Substitutions in a minibinder against a DUF3179 domain

The target was the DUF3179 domain-containing protein of an Anaerolineales bacterium.

Target sequence: MDTSIHSVPLTEIYFDPFRTTNRAVRLSDAAPDLIHQLRDAFPPIYSPIFESAAAADDWLDSNDLIVGYADGNAAFAYPVRILNFHEIISHEVNGRAVMATYCPLCRSGIVYDRTVNGEMLLFGNTSALYESDMVMLDHQTGSYWMQVSGEAIVGTLTGTRLTSLPARTPL

Starting minibinder: MEVIKGKDNSSKSYLKKKEKEFLKVLKEIASEKELKELFKNADTVEDYVKVYEILLEKAKTQEQKKVILHYGILKIFQLQQ

The predicted pose of the binder on its target:
């Protein structure tokens, strides 16, 4: 990761896996071993398996919040109760590289196209926060991205913005 | 419509699964006597964070550290609800 390129102060990005504030470590002070240890400590789903809505009724409550994505005849639901444990779910739909993201602190669910400059990127967790929103990384360059805006804020891709896709929330 | 498959689909069921993984790691890195002493007076979020930090120092592999971190994060989140 190239920390010499950034659009926000490195002192304002904090590793705070336990959300205790008094133990937060600024990115500017973080040792490489800590950064590595925290990468995907909260594991994304990289190879999701799906089931029918009928099978999901066994555990899914009618009051559950759901992030949804549809493309043609393909429709997918990503319940918040699953996203709370993983934050990022990545797969391909009709050749499009997508990821469903959810920030529990922000209560923000966004589906992104993960194609950037013609390349399908794969996103992971950092345990870092900026302005109380989760910070993701792309495994290809190690750049850091704000989940809420889709904007890269540290690294070689700084200033790039992901394309959000229309998310559906079935009632 | 397809729903992401949540193995052990309720939050309680997922937490129980992660707790079992966590306890298995604990047995690999510390004696039962040490573990009882570490958790003996843990009550507050700060107490549990200190316990998890000690366990992370005892862990021998990156995989053990990730199990401790993952469960610790989930547990602290639960305590703050």
């Amino acid at each position: 990761m190239d920390t010499s390129i950034h659009s926000v102060p490195l002192t304002e990005i904090y590793f705070d896996p336990f959300r205790t504030t008094n133990r937060a470590v600024r990115l500017s002070d973080a040792a490489p071993d800590l950064i590595h240890q925290l990468r995907d400590a909260f594991p994304p789903i990289y190879s999701p398996i799906f089931e029918s809505a009928a099978a999901a009724d066994d555990w899914l409550d009618s009051n559950d919040l759901i992030v949804g994505y549809a493309d043609g005849n393909a429709a997918f639901a990503y319940p918040v109760r699953i996203l709370n444990f993983h934050e990022i779910i990545s797969h391909e739909v009709n050749g499009r590289a997508v990821m469903a993201t959810y920030c529990p602190l922000c209560r923000s669910g966004i589906v992104y196209d993960r194609t950037v400059n013609g390349e399908m990127l794969l996103f992971g967790n950092t345990s870092a926060l900026y302005e109380s929103d989760m910070v993701m990384l792309d495994h290809q360059t190690g750049s850091y991205w704000m989940q809420v805006s889709g904007e890269a804020i540290v690294g070689t891709l700084t200033g790039t913005r992901l394309t959000s896709l229309p998310a559906r929330t079935p009632l | 419509m397809e729903v992401i498959k949540g193995k052990d689909n309720s939050s309680k069921s997922y937490l129980k699964k992660k707790e079992k993984e966590f306890l298995k790691v604990l047995k690999e890195i510390a004696s039962e006597k040490e573990l009882k002493e570490l958790f003996k007076n843990a009550d507050t979020v700060e107490d549990y964070v200190k316990v998890y930090e000690i366990l992370l120092e005892k862990a021998k592999t990156q995989e053990q550290k990730k199990v401790i971190l993952h469960y610790g994060i989930l547990k602290i989140f639960q305590l703050q609800q």

All the structures here, and every verdict on binding, came from computation rather than measurement.

Design 1. We begin with K5Q/N9K/K65R, made on the starting binder, our first template. Its K5 paired backbones with target I49, while N9 and K65 grazed target I82 and Q37. Given these substitutions, the model expected unaltered binding, so the template stayed. K9 and R65 added some packing to no evident benefit. Q5 kept the backbone bond, which needs no particular side chain.

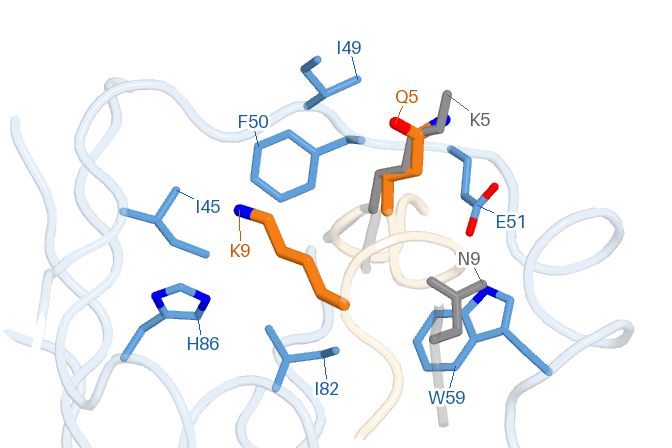
K5Q/N9K near target I45, I49, E51 and I82, with old side chains gray, new ones orange and target residues blue. Only one of the repeated predictions is pictured each time, with dashes for its possible hydrogen bonds; the text follows the consensus of the predictions, so the two can differ.

Design 2. Next came I4R/L69V. The binder's I4 sat in its first strand against target I45, P48, F50, I82 and I89, and helical L69 touched target Q37, L38 and A41. Once both were replaced, the predicted interaction was undermined. R4 lost I89 and V69 lost Q37. A charge among hydrophobic residues was the likelier culprit, though neither substitution was tried alone.

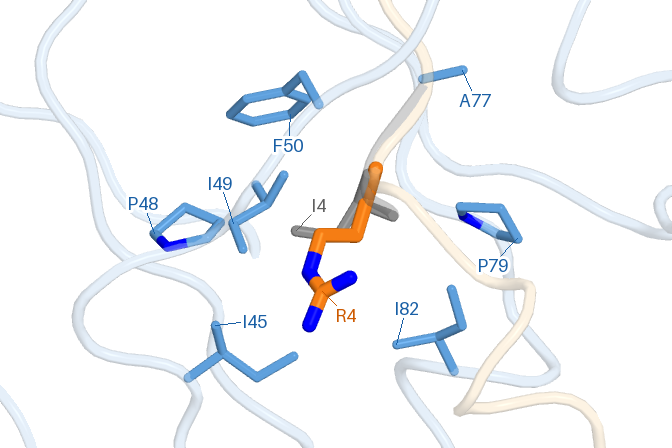
I4R with target I45, P48, F50 and I82.

Design 3. In Y14D/K50R/Y52E, binder Y14 had rested on target F85 and H86, K50 had brushed target R23, and Y52 had lain against target F18. The trio made for a far worse binder in the prediction. No reliable pose emerged, leaving no new contacts to read. Trading two aromatic rings for acids plausibly removed the partners of both target phenylalanines.

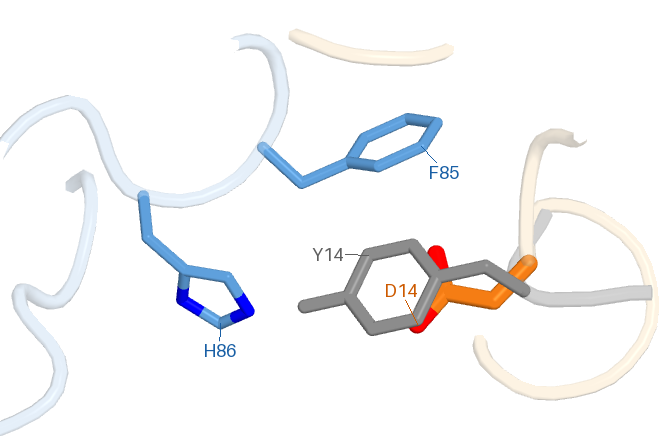
Y14D laid onto the earlier design's pose, beside target F85 and H86.

Design 4. G72I altered a glycine in the binder's fourth helix that scarcely reached target F18. Given this substitution, the model expected greatly improved binding, and it became the template. I72 packed against F18, probably covering ring surface that glycine left bare. Elsewhere, binder N9 gained contacts with target I45 and H86, while a few helical contacts disappeared.

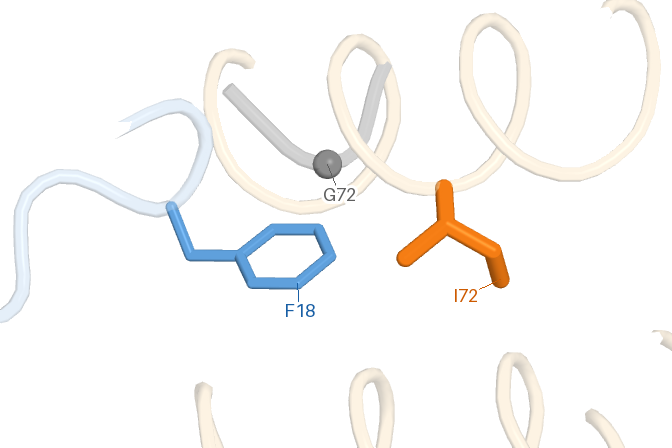
G72I beside target F18.

Design 5. Then came G6E/S11G/I73G. The binder's G6 hydrogen-bonded through its backbone to target E51, S11 touched target F85, and I73 lay against target P17, F18 and F42. With these changes, the modelled interaction was severely undermined. E6 lost the bond, G11 had no stable partner, and G73 only grazed the phenylalanines. Lost hydrophobic packing and two helix-loosening glycines could both have contributed.

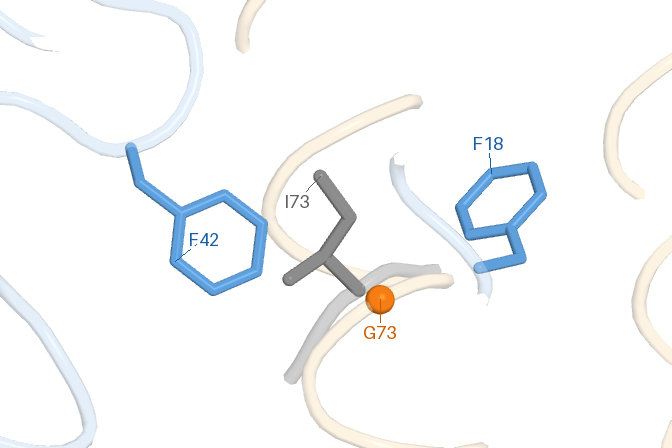
I73G with target F18 and F42, the old binder laid onto the new pose.

Design 6. S11P/I76V changed two helical binder residues, S11 against target F85 and I76 against target F18. The pair made for an essentially unchanged binder by prediction, and was set aside. Both new residues kept their partners, although binder Y52 and L69 lost touch with F18. Compact nonpolar side chains apparently sufficed at these two positions.

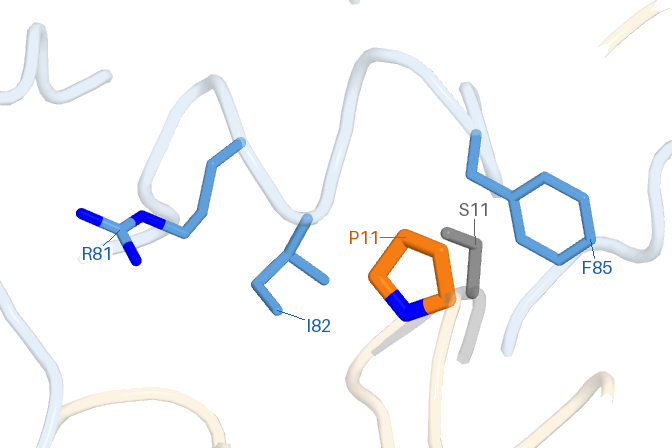
S11P with target R81, I82 and F85.

Design 7. In E2L/Y14R/I73L, binder E2 had packed on target F50 and F76, Y14 on target P43 and F85, and I73 on target P17, F18 and F42. Here the model expected diminished binding. L2 kept its contacts, but R14 touched only H86, L73 lost F42, and binder I72 left F18. Poorer coverage of the target's aromatic rings was a likely cause.

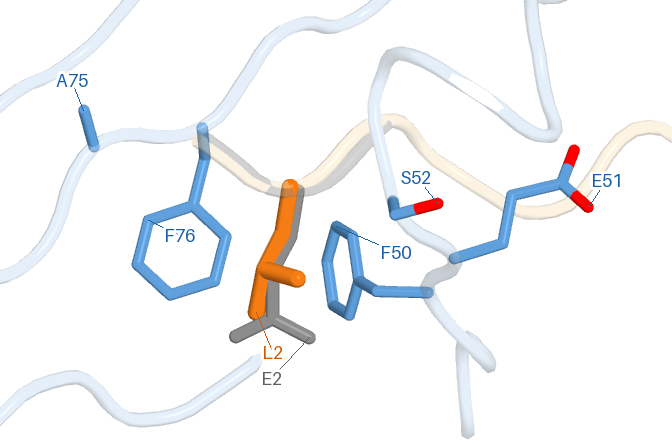
E2L with target F50, A75 and F76.

Design 8. E2K/H70Q returned to binder E2, whose backbone paired with target A75 and A77. It also changed H70, which touched target A41 and hydrogen-bonded to the backbone of Q37. Once these were made, the predicted interaction was weakened. K2 retained its contacts, Q70 bonded to the target's D40 backbone instead, and binder N9 lost I45 and H86. These shifts did not clearly explain the decline.

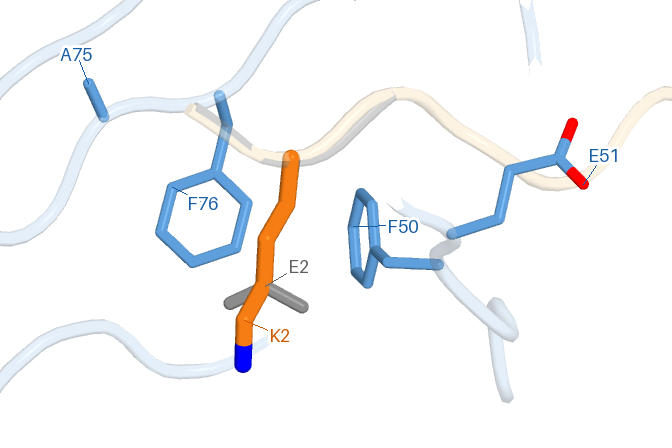
E2K with target F50, E51, A75 and F76.

Design 9. Next was K5L/E46I. The binder's K5 lay along target I49 and E51, and E46 formed a salt bridge with target R23. The pair made for a binder of about the same predicted strength, so the template remained. I46 had no steady partner, suggesting that the salt bridge was dispensable. L5 took up much of I4's former site, as though the strand had slid by one residue and kept a hydrophobic side chain there.

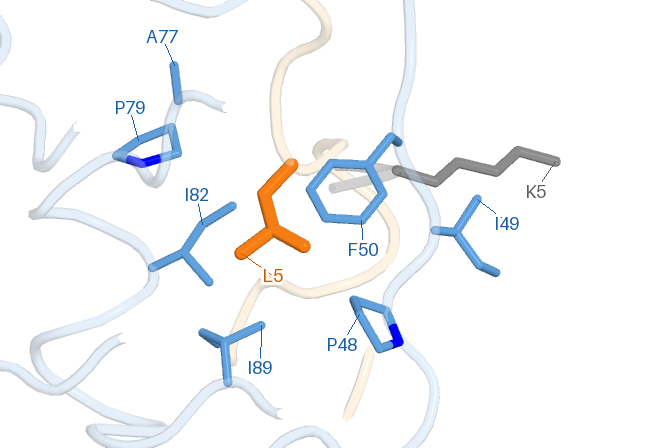
K5L with target P48, F50, I82 and I89, the old binder laid onto the new pose.

Design 10. K5N/I73V/L74A changed binder K5, beside target I49 and E51, along with I73, on target P17, F18 and F42, and L74, on target F85. Given all three, the model expected improved binding, and this became the template. N5 kept lysine's contacts, V73 added target A41, and A74 merely brushed F85. Smaller side chains may have let the helix settle better, but no substitution could be credited individually.

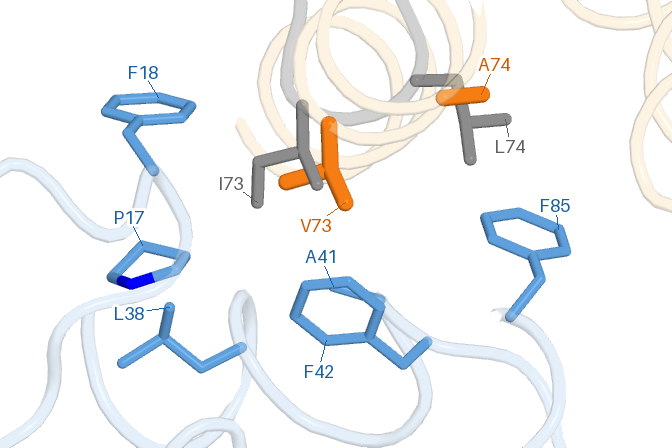
I73V/L74A with target P17, F18, A41, F42 and F85.

Design 11. In V3K/N9I, binder V3 had nestled among target A53, A56, W59, A77 and P79, while N9 had contacted target I45 and H86. After these substitutions, the computed interaction was badly undermined. The pose shifted, K3 found no lasting partner, and I9 only grazed target I82. Lysine probably could not occupy valine's nonpolar pocket, which would have dislodged the strand.

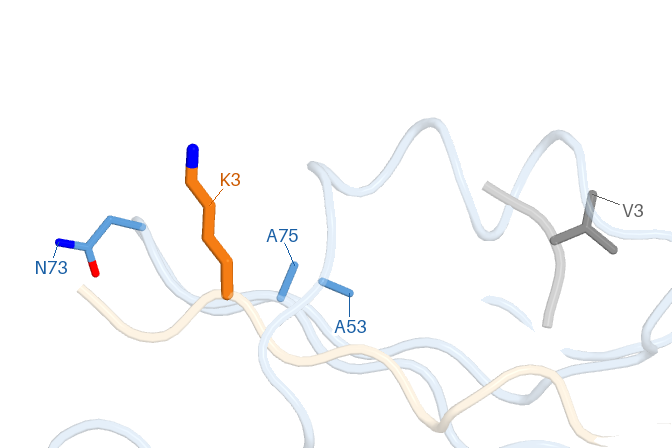
V3K with target A53, N73 and A75, the old binder laid onto the new pose.

Design 12. V3A/F77A shortened that same binder valine, together with F77, which rested on target N84 and F85. This made for a far worse predicted binder. A3 kept its backbone bond to target E51 but lost all its packing, and A77 made no stable contact. Backbone pairing apparently could not make up for hydrophobic bulk lost at two sites.

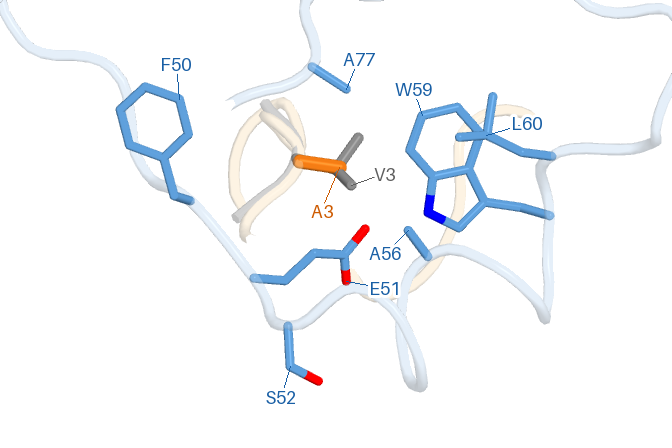
V3A with target E51, A56, W59 and A77.

Design 13. L69K replaced a binder leucine that now touched target P17, F18, Q37 and L38. Given lysine here, the model expected roughly unaltered binding, and the template was kept. K69 gave up P17 and F18, but still packed on Q37 and L38 and hydrogen-bonded to Q37. That bond may have offset the lost packing.

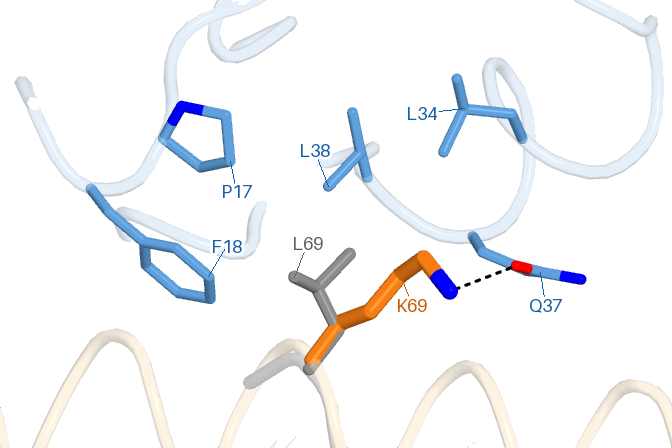
L69K with target P17, F18, Q37 and L38.

Design 14. I4N changed the binder isoleucine surrounded by target I45, P48, F50, I82 and I89. Once it was made, the predicted interaction was sharply undermined. N4 kept its backbone pairing and gained a hydrogen bond to the target's I49 backbone, but lost I45, P48 and I82. As with arginine earlier, a polar group seemed a poor match for this greasy site.

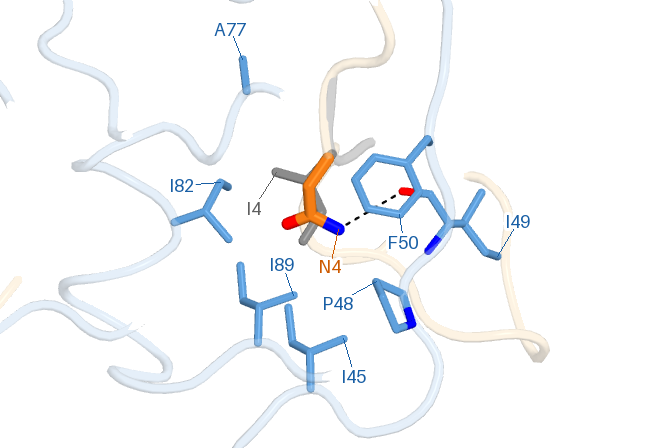
I4N with target I45, P48, I49, F50, I82 and I89.

Design 15. In N9Q/S11P, binder N9 had touched target I45 and bonded through its backbone to H86, while S11 had rested on target F85. The pair made for a better predicted binder and became the template. Q9 additionally reached P48 and I49, hydrogen-bonding to the I49 backbone, and P11 spread across I82, F85 and H86. S11P had appeared in a neutral design earlier, which hinted at glutamine's longer reach, though the two may have cooperated.

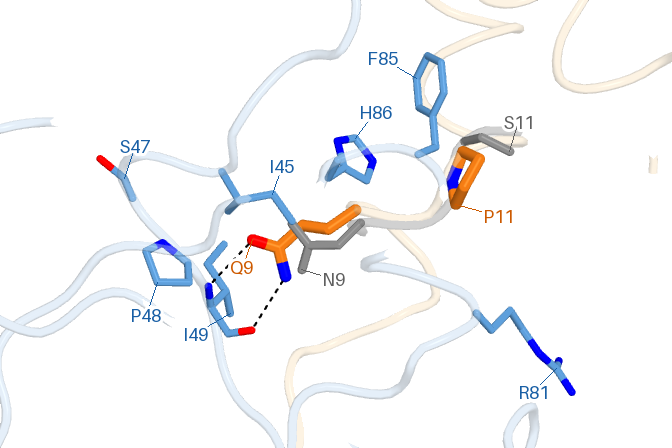
N9Q/S11P with target I45, P48, I49, F85 and H86.

Design 15 was the best overall, carrying K5N/N9Q/S11P/G72I/I73V/L74A, and was predicted to bind far better than the starting sequence.

Final minibinder: MEVINGKDQSPKSYLKKKEKEFLKVLKEIASEKELKELFKNADTVEDYVKVYEILLEKAKTQEQKKVILHYIVAKIFQLQQ

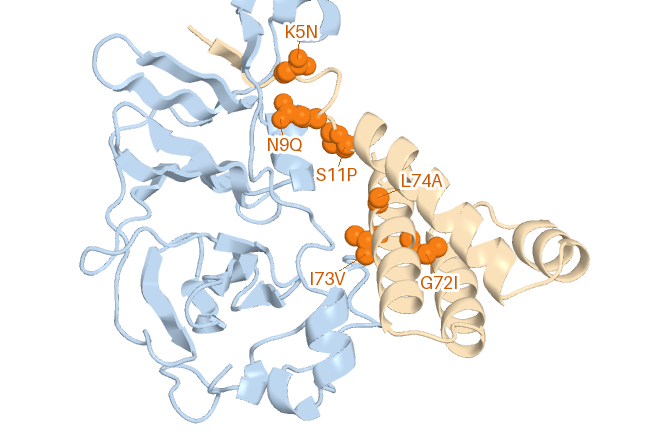
The final complex, with the target pale blue, the binder pale orange and side chains that differ from the start as orange spheres.

So what did this target want? The predictions favored a binder strand paired with the target's backbone and anchored by two hydrophobic side chains, V3 in the pocket by target W59 and I4 against target I45, F50 and I82. They also favored nonpolar cover for the target's phenylalanines: binder I72 on F18, the clearest single gain, V73 on F18 and F42, and P11, Y14 and F77 on F85. Binder Q9 suited the loop around target I49, while positions 5, 46 and 69 looked more forgiving.

The predictions argued against polar or charged residues at binder position 4. With less certainty, because the substitutions came in groups, they also disfavored lysine or alanine at 3, glycine at 73, and the loss of the aromatic rings at 14, 52 and 77.